The target is the CRISPR-associated endoribonuclease Cas2 from Myxococcota: MRRHYLVTYDISNDLRLRRVHAIVRDFGQAVQYSVFLARLNEAQRAELRRQLSQVIHHEEDQVLLFDLGLVHGVHEIELPRHEAIGRAIDSDTRRVVVI

The starting binder is an antibody Fv: VH: EVQLEQSGAELMKPGASVKISCKATGYTFTKRVIEWIKQRPGHSLEWIGEIDPRDDTIYYNEKVKGKVTFTADASSNTAYMQLSSLTSEDSAVYYCARSHRGLNYWGQGTTLTVSS VL: DIELTQSPATLSVTPGDSVSLSCRASQSIDQLLHWYQQKSHESPRLLIKYASILESGIPSRFSGSGSGTDFTLSINSVETEDFGVYFCQQVLELPITFGGGTKLDIK

The site centres on target residues Asp10 to Arg19, where a loop leads into a helix, together with target Tyr33, His57 and Glu60. The heavy chain pairs basic side chains with target Asp10 and Glu60 and surrounds target Leu15. The light chain hydrogen-bonds to target Asp14 and rests against target Arg18 and Tyr33. Numbering runs sequentially along each chain, and binder residues are labelled heavy or light. All structures and binding effects here are computed, not measured. Each mutant is made from, and compared with, the best design so far, called the template.

Relative to the starting template, the mutant combining heavy Y59H, light L32Y and light L92E is predicted to bind worse. Heavy Tyr59 lies against target Leu15, while light Leu32 and Leu92 both touch target Tyr33. The mutant cannot be placed reliably, so its contacts are unknown. More polar side chains may suit these hydrophobic contacts poorly, but no single change can be blamed.

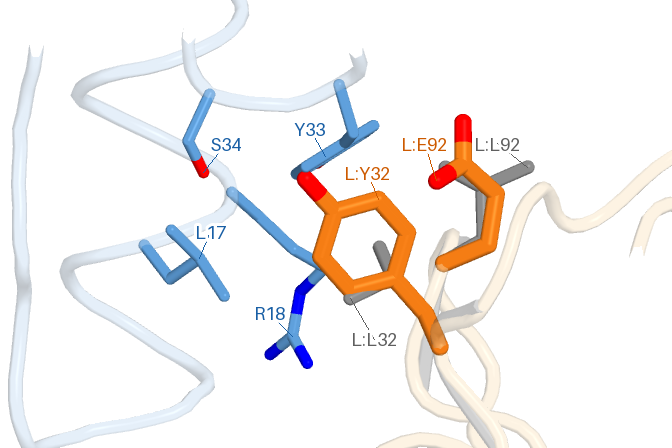
Light L32Y and L92E laid onto the template's pose near target Leu17, Arg18, Tyr33 and Ser34, with old side chains gray, new ones orange and target residues blue. Dashes in these pictures mark polar contacts in a single prediction; some don't hold up in repeat predictions, and the text doesn't count them.

Introduced together, heavy T57E, heavy S99Y and light H34Y produce a loss in predicted binding. Heavy Thr57 only grazes target Arg19, but heavy Ser99 hydrogen-bonds to target Asn13, and light His34 to target Asp14. No dependable pose emerges. The tyrosines may be too bulky to preserve these bonds, though the changes are not tested separately.

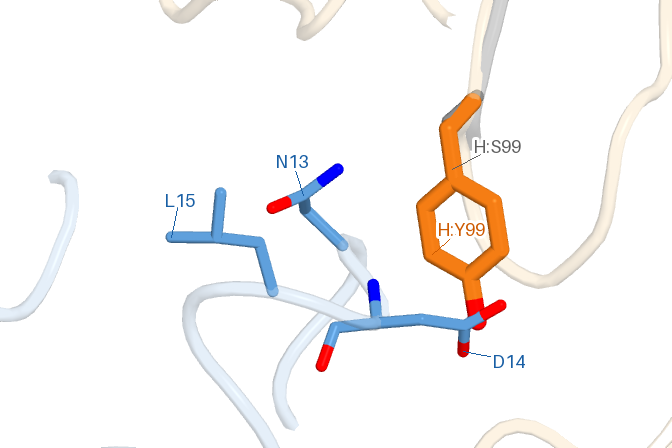
Heavy S99Y laid onto the template's pose, beside target Asn13, Asp14 and Leu15.

Light D30N seems not to matter for modelled binding, and the template stays. Aspartate and asparagine at this CDR-L1 position both lean on target Tyr33, which suggests that in this pose their shared shape matters more than their charge.

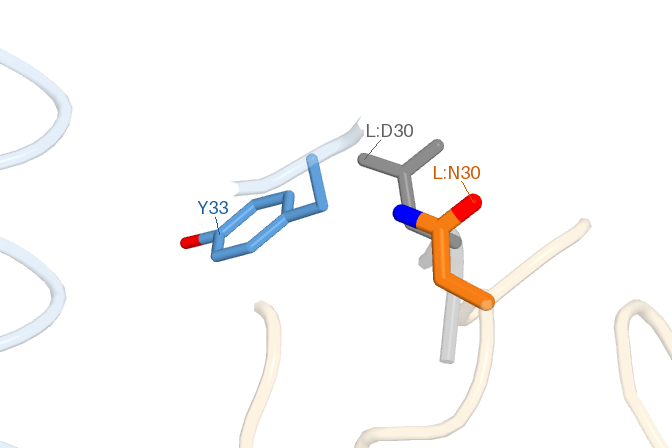
Light D30N beside target Tyr33.

Heavy H100F appears to compromise computed binding. Heavy His100, in CDR-H3, makes only marginal contact with target Ser12, and the phenylalanine mutant has no trustworthy placement. So faint a contact does not explain the loss.

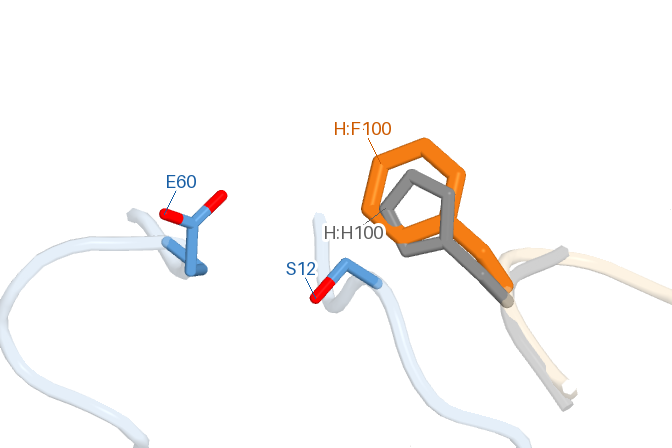
Heavy H100F with target Ser12 and Glu60.

Judged against the template, the heavy S99G mutant's predicted hold on the target is firmer, and it becomes the new template. The hydrogen bond from heavy Ser99 to target Asn13 gives way to one from the glycine backbone. Removing the side chain may let CDR-H3 approach more comfortably while keeping the same polar partner.

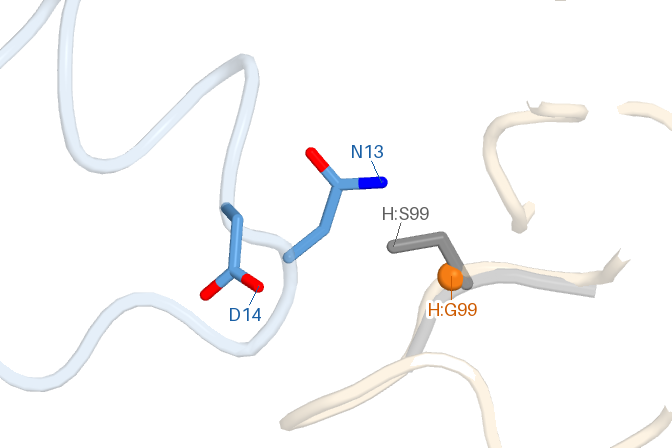
Heavy S99G with target Asn13 and Asp14.

Relative to this template, heavy G99A is expected to bind worse. Glycine offers its backbone to target Asn13, whereas the alanine mutant's position on the target is uncertain. In the present arrangement, even a methyl group may crowd or stiffen the loop.

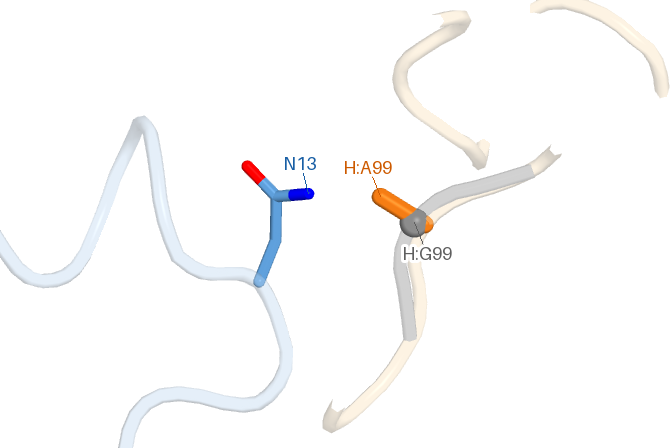
Heavy G99A beside target Asn13.

Introduced into the template, heavy N104D, light Q31H and light L32M produce a gain in predicted binding, and all are carried forward. In CDR-L1, light His31 reaches target Tyr33, where glutamine has no stable partner, and light Met32 exchanges leucine's contact with Tyr33 for one with target Leu17. Heavy position 104 makes no lasting target contact with either side chain.

Elsewhere, heavy Glu50 trades its salt bridge with target Arg18 for a hydrogen bond to target Asn13, and heavy Arg54 escapes the like charge of target Arg19. Broader packing by CDR-L1 is a plausible cause, but the gain belongs to the group.

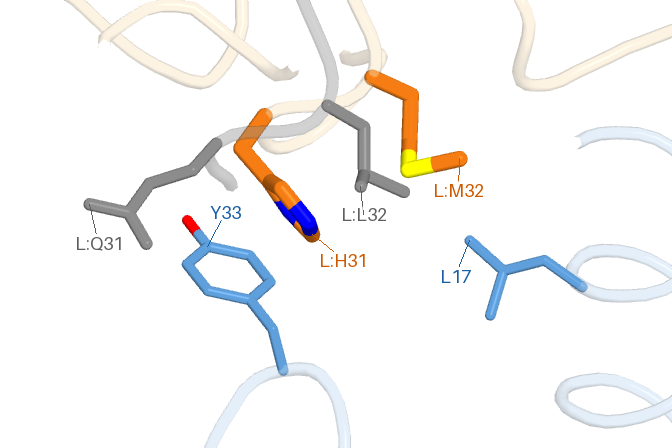
Light L32M and Q31H with target Leu17 and Tyr33.

Light L94F seems to hurt modelled binding severely. Light Leu94, in CDR-L3, fits against target Leu15 and Arg18, and with phenylalanine no convincing complex is found. Since both side chains are hydrophobic, the likelier problem is the size and rigidity of the ring.

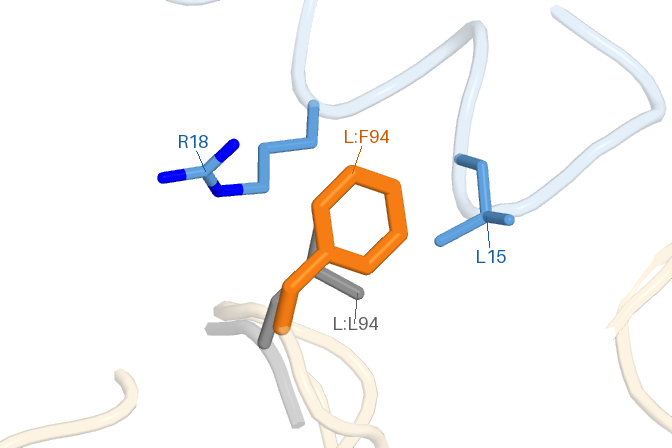
Light L94F with target Leu15 and Arg18.

Light M32Q appears to weaken computed binding. Where methionine touches target Leu17, glutamine lies against target Tyr33, and light His31 loses its own contact with that ring. The two side chains are similar in length, so the polar amide is probably a poorer partner for leucine than the thioether is.

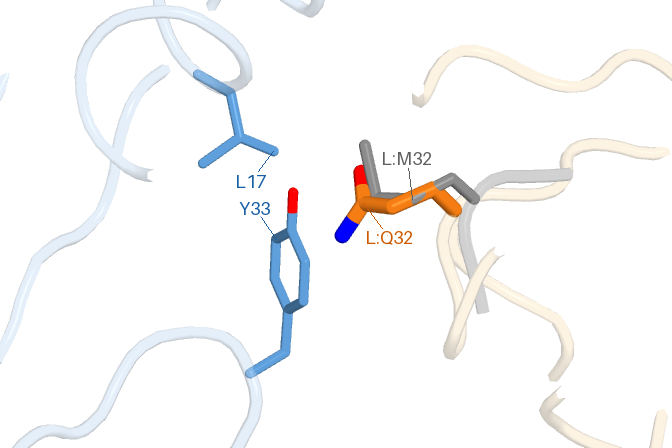
Light M32Q with target Leu17 and Tyr33.

Judged against the template, the light Y50H mutant's predicted hold is far looser. Light Tyr50, in CDR-L2, hydrogen-bonds to target Asp14 and presses against both that residue and target Leu17. The mutant's contacts cannot be assigned, but the shorter histidine probably cannot supply the same reach and nonpolar surface.

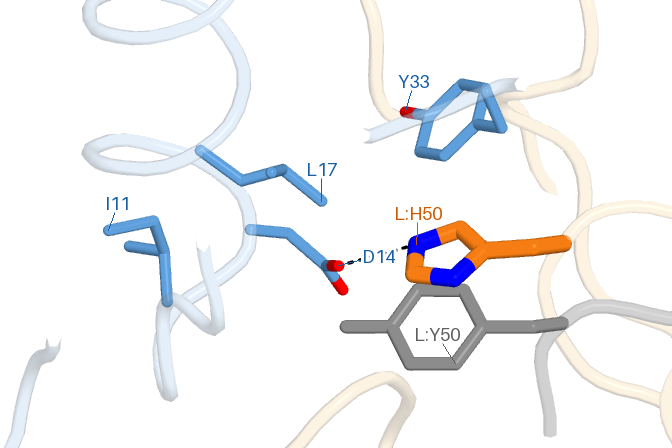
Light Y50H with target Ile11, Asp14, Leu17 and Tyr33.

Relative to the template, the mutant bearing heavy Y59L, heavy R101W and light Y50K is expected to bind far worse. Heavy Arg101 forms a salt bridge with target Asp10 and pairs backbone to backbone with target Ser12, and tryptophan cannot replace its charge. Also removed are the heavy Tyr59 ring on target Leu15 and the light Tyr50 ring on target Asp14 and Leu17. The mutant has no reliable pose, and the loss cannot be divided among its changes.

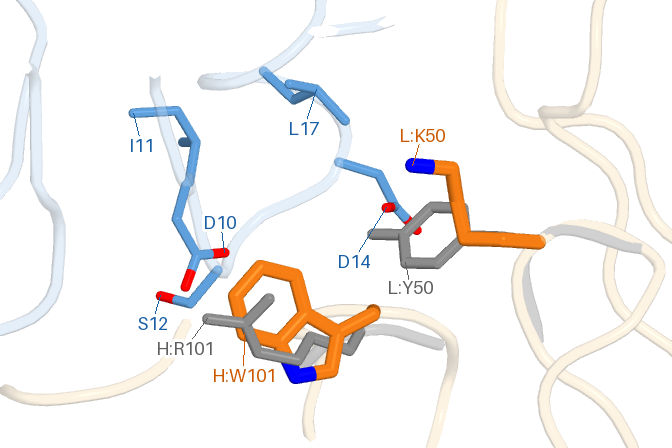
Heavy R101W and light Y50K laid onto the template's pose, with target Asp10, Ile11, Ser12, Asp14 and Leu17.

Introduced alone, heavy D52Y produces a large gain in predicted binding and joins the template. The aspartate, in CDR-H2, forms a salt bridge with target Arg16. Tyrosine keeps that partner through a hydrogen bond and adds packing against target Asn13 and Leu15, which may be worth more than the charge pair.

The pose also shifts. Heavy Glu50 regains its salt bridge with target Arg18, the backbone of heavy Lys31 bonds to target Asn13, and heavy Arg32 leaves target Glu60 for the backbone of target Ser12. Part of the gain may come from this reseating.

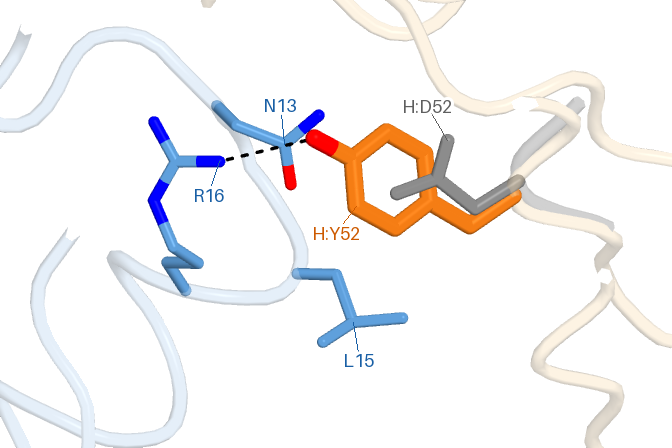
Heavy D52Y with target Asn13, Leu15 and Arg16, the old binder laid onto the new pose.

The pairing of heavy R32M and light D30T seems to hurt modelled binding greatly. Heavy Arg32, in CDR-H1, hydrogen-bonds to the backbone of target Ser12, while methionine finds no steady partner. In the shifted pose, light Asp30 hydrogen-bonds to target His21 and forms a salt bridge with target Arg25, whereas threonine merely touches target Tyr33. Heavy Lys31 and Tyr52 also lose contacts with target Asn13. Either change could be responsible.

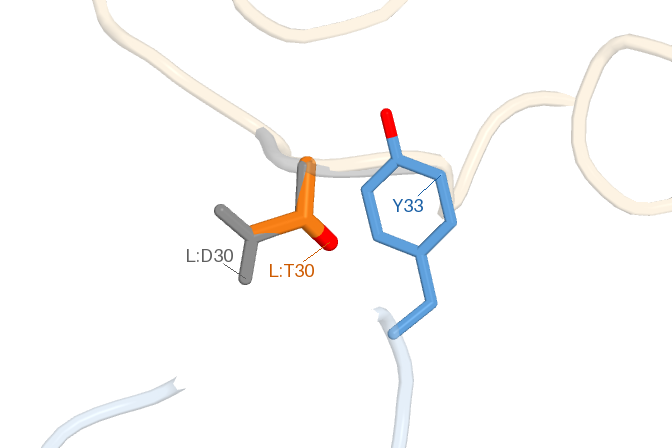
Light D30T beside target Tyr33, the old binder laid onto the new pose.

Heavy R32Q with heavy G99A appears to boost computed binding, and both changes are kept. Glutamine preserves the hydrogen bond to the backbone of target Ser12, so that contact needs no positive charge. Alanine packs against target Asp14, which glycine hardly reaches. The same alanine is unfavourable in the earlier template; the shifted pose may now make room for it, but its effect cannot be separated from glutamine's.

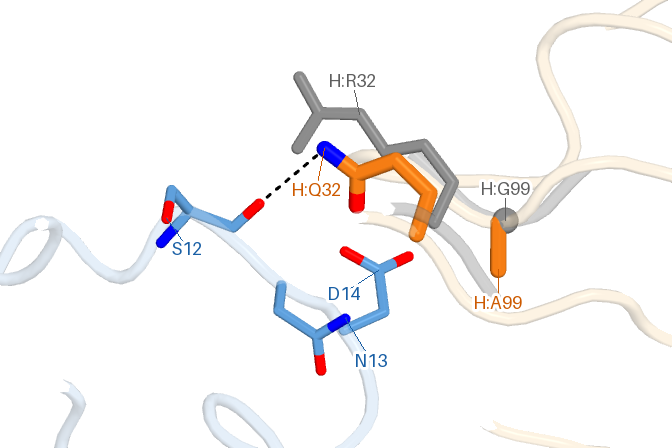
Heavy R32Q and G99A with target Ser12, Asn13 and Asp14.

Judged against the template, the light L92F mutant's predicted hold is neither firmer nor looser, so leucine stays. Phenylalanine keeps this CDR-L3 position against target Arg25, adds a backbone hydrogen bond to it and reaches target His21. However, light Ser28 and Asp30 lose their interactions with target Arg25, including the salt bridge, so gains and losses plausibly cancel.

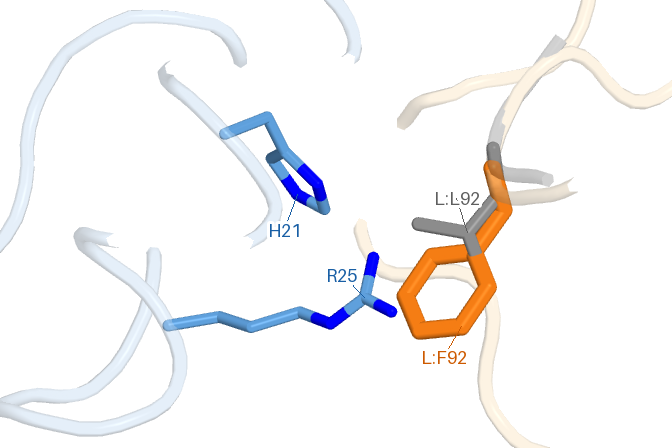
Light L92F with target His21 and Arg25.

The best design, predicted to bind far better than the start, carries heavy R32Q, D52Y, S99A and N104D with light Q31H and L32M: VH: EVQLEQSGAELMKPGASVKISCKATGYTFTKQVIEWIKQRPGHSLEWIGEIYPRDDTIYYNEKVKGKVTFTADASSNTAYMQLSSLTSEDSAVYYCARAHRGLDYWGQGTTLTVSS VL: DIELTQSPATLSVTPGDSVSLSCRASQSIDHMLHWYQQKSHESPRLLIKYASILESGIPSRFSGSGSGTDFTLSINSVETEDFGVYFCQQVLELPITFGGGTKLDIK

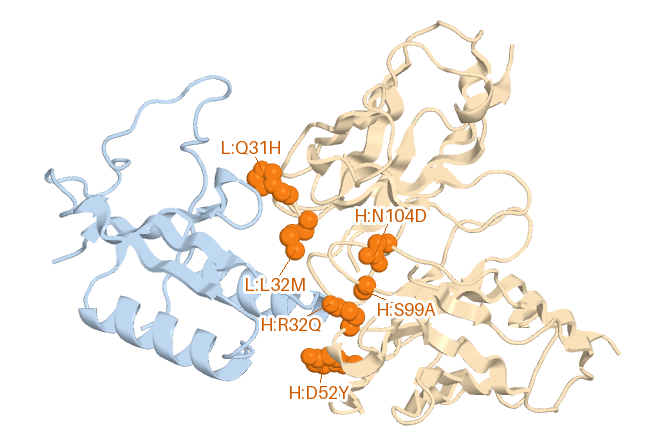
The final complex, with the target pale blue, the binder pale orange and side chains that differ from the start as orange spheres.

The predictions favour a binder that covers the target's exposed hydrophobic residues while pairing the charges around them. The clearest preference is for tyrosine at heavy 52, which covers target Leu15 alongside heavy Tyr59 and bonds to target Arg16. On the light chain, single changes support tyrosine at 50, leucine at 94 and methionine at 32. In the final pose, light Tyr50 meets target Leu17 and Tyr33, light Leu94 meets target Arg18, and light Met32 meets target His21. Less directly, contacts and combined changes favour arginine at heavy 101 for target Asp10, acids at heavy 50 and light 30 for target Arg18 and Arg25, and a hydrogen-bonding side chain at heavy 32 for target Ser12. Heavy 99 is best kept small, with the choice of glycine or alanine apparently depending on its surroundings.

The predictions disfavour phenylalanine at light 94 or heavy 100, histidine at light 50 and glutamine at light 32. They also suggest little benefit from new contacts that displace existing ones, and that a preference found in one pose should be rechecked when the pose moves.